Designing a minibinder against AF_1993

How can a small protein grip a surface that mixes exposed backbone, tyrosine rings and small polar side chains? Burying nonpolar atoms is generally favorable, but each polar group taken out of water needs a new partner. This is the problem posed by a site on AF_1993, an uncharacterized protein from Archaeoglobus fulgidus. All structures and effects here come from computation, not experiment.

Target sequence: NYYYEANYDKELVAYDEGVFNDRVHFTSELLGPGTYRIIAGGTGIVEDIEIIDRSGNVVAKHEDTTNLLYGSSNSFVVRVNYAPPNPGEEYEATIEIYRYVEK

Starting binder: SKVRITIKIEADSPEEAKKLLEEILKFALELARKLGIWVRYRIKIEDGTIEIEITVEAEDPEVAREFAKKIEQLAREIADQMGVKVEITIEVE

The binder's second strand pairs with the target backbone at Leu69, Gly71 and Ser73, while its first helix meets target Tyr3, Asn7 and Tyr8. Each mutant is compared with the baseline, the best design so far.

What does p.Tyr41Gln do? In the binder's second strand, Tyr41 hydrogen-bonds to target Thr35 and pairs backbones with Gly71.

Prediction: Computed binding goes down sharply, and Tyr41 stays. The mutant cannot be placed reliably, so its contacts are unknown. The ring may help anchor the paired strands.

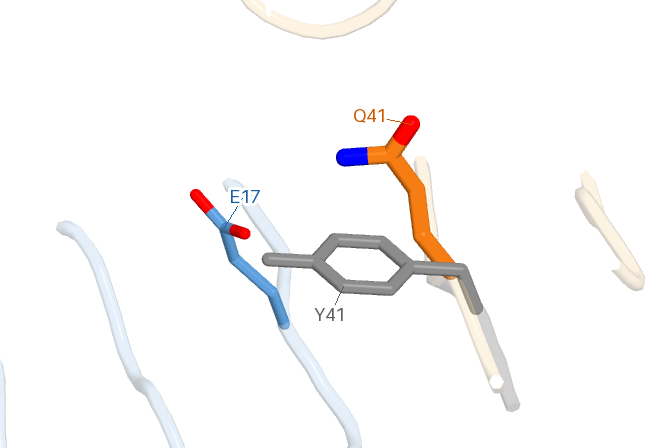
Binder p.Tyr41Gln and target Glu17, with the old binder overlaid on the new pose (old side chain gray, new orange, target blue). Here and below, any dashes link polar atoms that lie close in one sampled model; a bond that most other predictions lack is treated as absent in the text.

What follows from p.Trp38Thr with p.Thr55Tyr? Binder loop residue Trp38 touches target Asp53, Val59 and Asn74 and hydrogen-bonds to Ser72. Binder Thr55, in the third strand, has no lasting target contact.

Prediction: The modelled interaction gets slightly stronger, making this the baseline. Thr38 hydrogen-bonds to target Asn74, while Tyr55 stays off the interface. A small polar residue may suit the loop, though neither substitution is isolated.

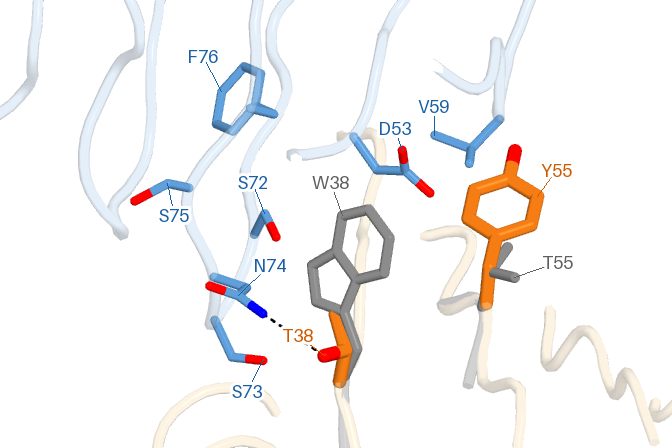
Binder p.Trp38Thr and p.Thr55Tyr, with target Asp53, Val59, Ser72 and Asn74.

How does p.Thr38Arg with p.Tyr55Phe fare? Of the old residues, only Thr38 engages the target, at Asn74.

Prediction: This is a poorer predicted binder and is dropped. Arg38 touches target Asn74 without the hydrogen bond, a possible cause.

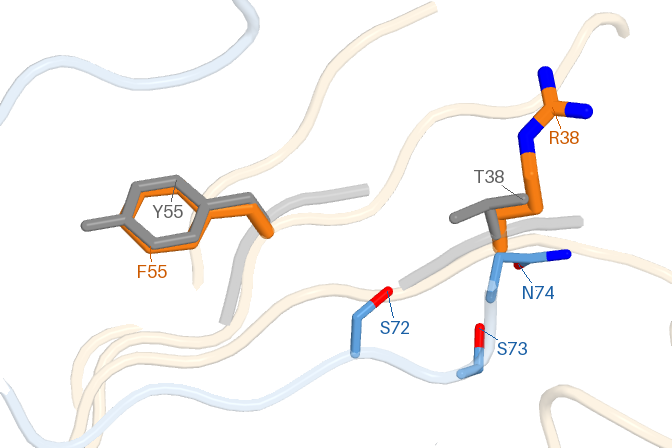
Binder p.Thr38Arg and p.Tyr55Phe, with target Ser72, Ser73 and Asn74.

What about p.Arg40Leu with p.Tyr55Phe? Arg40, in the binder's second strand, rests against target Val59 and Tyr70.

Prediction: Computed binding is about level, and the baseline stands. Leu40 keeps both neighbors and adds target Ser72, suggesting that nonpolar contact can serve here without a charge.

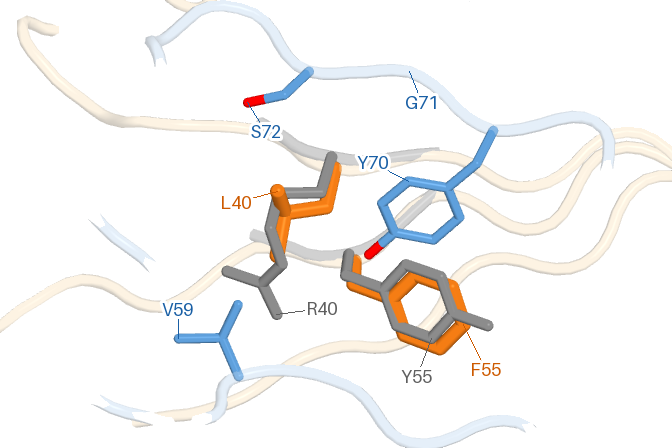
Binder p.Arg40Leu and p.Tyr55Phe, with target Val59, Tyr70 and Ser72.

What happens with p.Leu29Tyr and p.Tyr55Phe? Leu29, in the binder's first helix, touches target Ser73.

Prediction: The predicted effect is slightly positive, and both substitutions carry forward. Tyr29 keeps that contact and hydrogen-bonds to the target backbone at Gly34 and Ser72. The ring's reach may help, but Phe55 could contribute despite lying outside the interface.

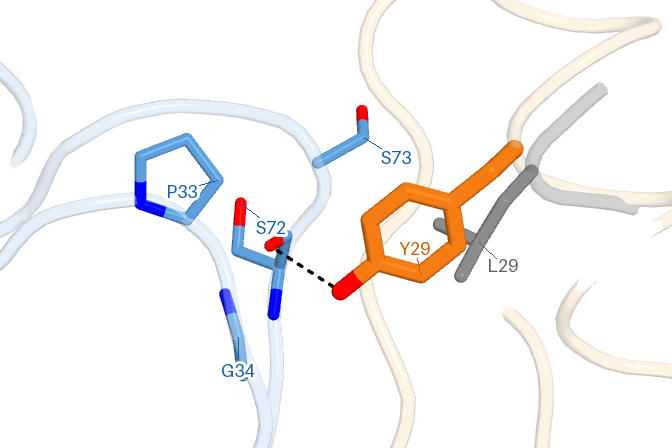
Binder p.Leu29Tyr, with target Gly34, Ser72 and Ser73.

How do p.Val39Gln, p.Ile43Leu and p.Ile45Met act together? Along the binder's second strand, Val39 pairs with target Ser73, Ile43 pairs with target Leu69, and Ile45 touches target Asn1 and Tyr4.

Prediction: They are predicted to destabilize the complex greatly and are discarded. Backbone pairing survives, and Leu43 and Met45 both touch target Tyr4 and Leu69, so the contacts do not explain the drop. Perhaps the strand misses its beta-branched residues, which favor an extended backbone.

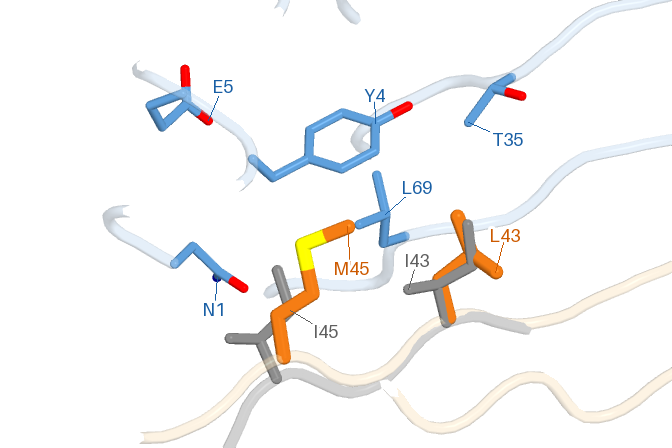
Binder p.Ile43Leu and p.Ile45Met, with target Asn1, Tyr4 and Leu69.

What comes of p.Leu21Phe with p.Tyr29Leu? In the binder's first helix, Leu21 meets target Tyr4, and Tyr29 bonds to target Gly34 and Ser72.

Prediction: The modelled interaction gets weaker, so neither is kept. Phe21 still meets target Tyr4, Leu29 lacks the tyrosine's hydrogen bonds, and the helix loses packing against target Tyr8. The bulkier Phe21 may shift the helix.

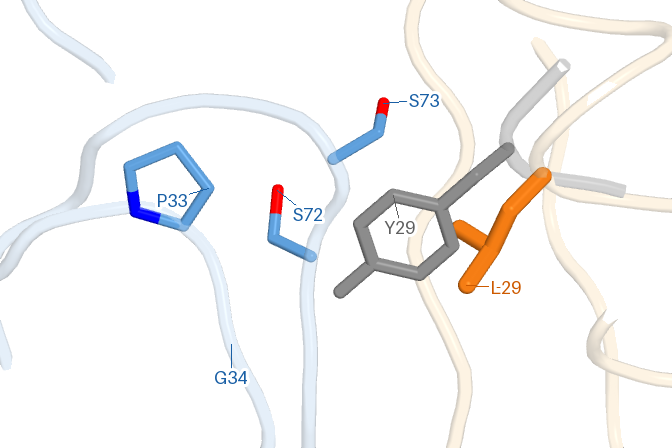
Binder p.Tyr29Leu, with target Pro33, Gly34, Ser72 and Ser73.

What if p.Tyr29Leu accompanies p.Val39Ile? Binder Tyr29 has the bonds just described, and Val39 pairs backbones with target Ser73.

Prediction: Computed binding hardly moves, and the baseline remains. Ile39 preserves the pairing and adds a backbone hydrogen bond to target Ser72. Such gains may offset the bonds lost at binder positions 29 and 38.

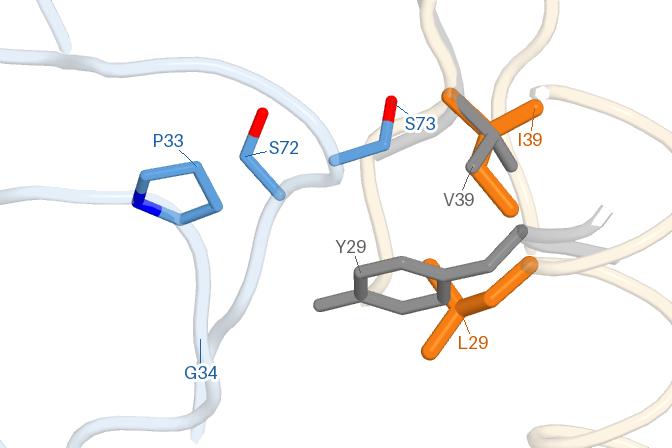
Binder p.Val39Ile and p.Tyr29Leu, with target Gly34, Ser72 and Ser73.

And p.Tyr29Leu with p.Ile54Leu? Unlike Tyr29, binder Ile54 sits in the third strand without a persistent target contact.

Prediction: The predicted effect is roughly neutral, and neither is adopted. Leu54 stays off the interface, and Leu29 only touches target Ser73. The tyrosine's hydrogen bonds may be dispensable, or balanced by new ones from binder Glu15 and Arg40.

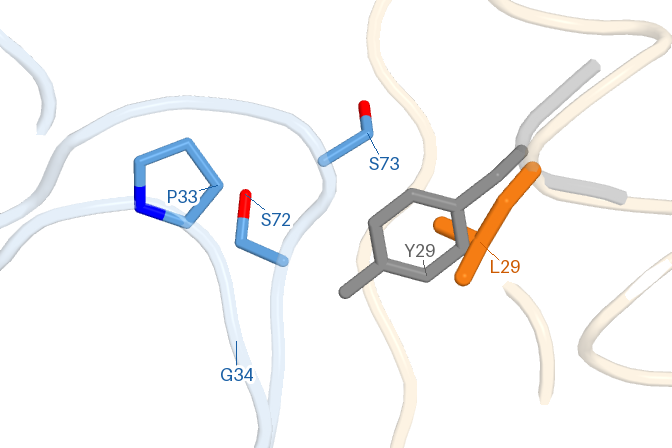
Binder p.Tyr29Leu, shown with target Gly34, Ser72 and Ser73.

What results from p.Glu22Gln with p.Tyr29Leu? Glu22 shares the binder's first helix with Tyr29, hydrogen-bonds to target Tyr8 and lies near the like-charged target Glu102.

Prediction: Computed binding goes down, leaving the baseline in place. Gln22 touches target Tyr3 instead of Tyr8, and Leu29 again meets only target Ser73. Since Leu29 is tolerated in other mutants, losing Tyr8 plausibly costs more than removing the repulsion saves.

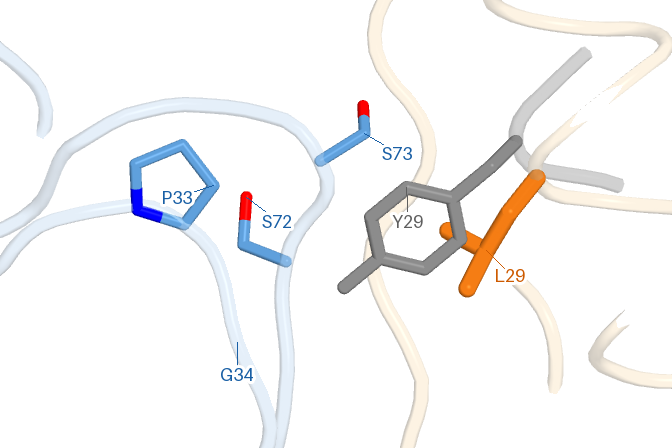
Target Pro33, Gly34, Ser72 and Ser73, with binder p.Tyr29Leu.

What do p.Lys18Leu, p.Lys19Arg, p.Lys26Arg and p.Tyr29Phe do in the binder's first helix? Lys18 touches target Tyr4, Asn7 and Tyr8, the other two lysines lack stable target contacts, and Tyr29 bonds to the target backbone.

Prediction: This is a better predicted binder and becomes the baseline. Leu18 lies against target Tyr3 and Tyr4, Phe29 covers target Ser72 and Ser73, and neither arginine settles on the target. Better nonpolar packing is a likely reason, though no single substitution can take the credit.

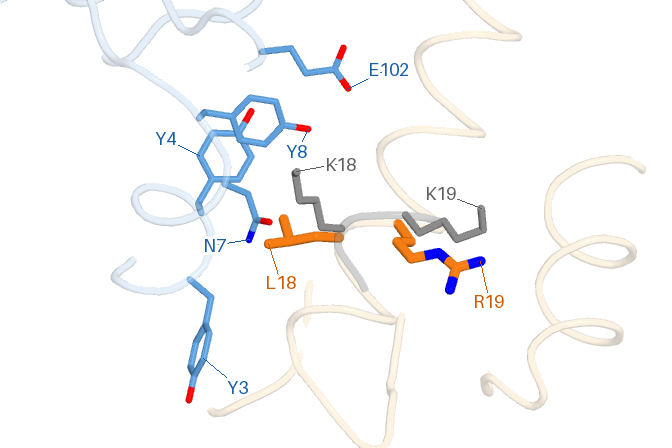
Binder p.Lys18Leu and p.Lys19Arg, with target Tyr3, Tyr4, Asn7 and Tyr8.

How does p.Phe29Gln fare? The binder's ring rests on target Ser72 and Ser73.

Prediction: The predicted effect is negative, so Phe29 stays. Gln29 finds no lasting partner, and binder Val39 and Tyr41 each lose a hydrogen bond. Leucine, tyrosine and phenylalanine all touch target Ser73, suggesting that this position needs nonpolar bulk.

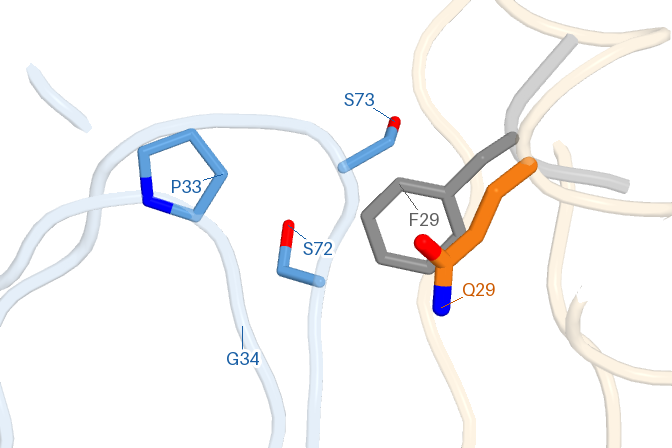
Binder p.Phe29Gln, with target Ser72 and Ser73.

What does p.Thr38Ile change? Binder Thr38 touches and hydrogen-bonds to target Asn74.

Prediction: It is predicted to destabilize the complex and is set aside. Like arginine earlier, Ile38 touches Asn74 without bonding to it. The hydroxyl probably matters, although the mutant containing Ile39 loses that bond at no net cost.

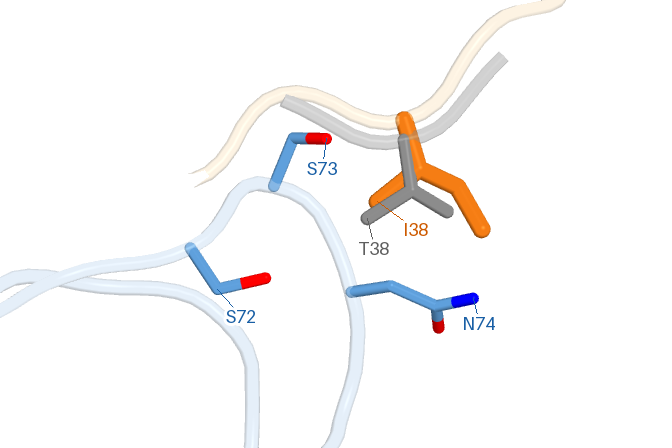
Binder p.Thr38Ile, with target Ser72, Ser73 and Asn74.

What about p.Leu18Phe? Binder Leu18 lies against target Tyr3 and Tyr4.

Prediction: The modelled interaction is essentially unchanged, and Leu18 is retained. Phe18 additionally reaches target Asn7 and Tyr8, but contacts lost at binder Pro14, Tyr41 and Ile45 may cancel the gain.

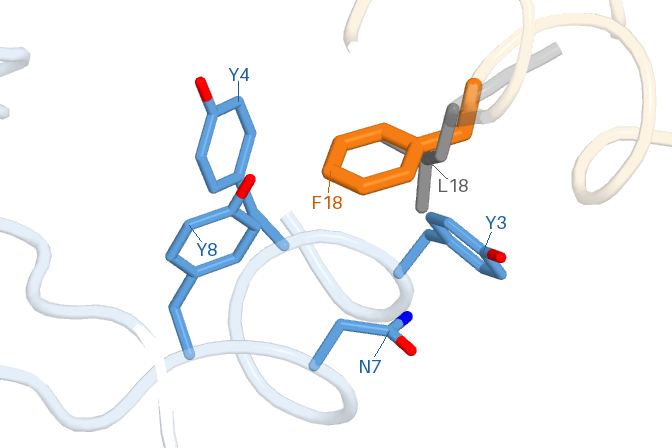
Binder p.Leu18Phe, with target Tyr3, Tyr4, Asn7 and Tyr8.

The best design carries p.Lys18Leu, p.Lys19Arg, p.Lys26Arg, p.Leu29Phe, p.Trp38Thr and p.Thr55Phe. It is a far better predicted binder than the start, with a confidently modelled interface.

Final binder: SKVRITIKIEADSPEEALRLLEEILRFAFELARKLGITVRYRIKIEDGTIEIEIFVEAEDPEVAREFAKKIEQLAREIADQMGVKVEITIEVE

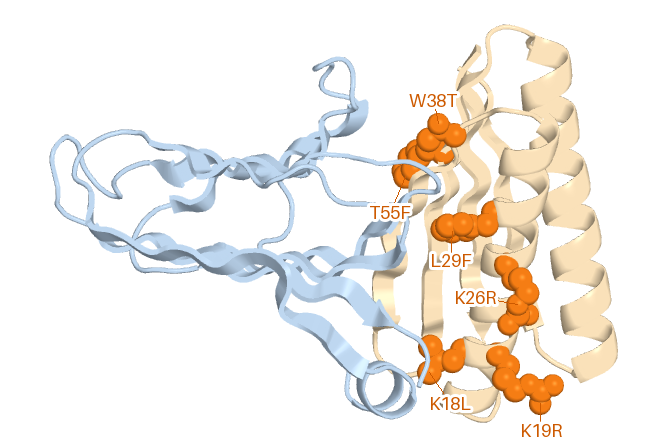
The final complex, with the target pale blue, the binder pale orange and substituted side chains as orange spheres.

The predictions favor a binder strand whose positions 39, 41 and 43 pair with target Ser73, Gly71 and Leu69. They favor tyrosine at binder position 41 and, tentatively, beta-branched residues at 39, 43 and 45. Position 40 accepts arginine or leucine, while binder Arg42, never varied, forms a salt bridge with target Asp64. In the binder's loop, threonine at 38 suits target Asn74.

On the binder's helix, the predictions favor leucine or phenylalanine at 18 against the target tyrosines, glutamate at 22 for target Tyr8, and nonpolar bulk at 29 over the target serines. They argue against glutamine at 29 or 41, isoleucine at 38, and replacing the strand's three beta-branched residues together. Extra contacts at one position do not guarantee better computed binding.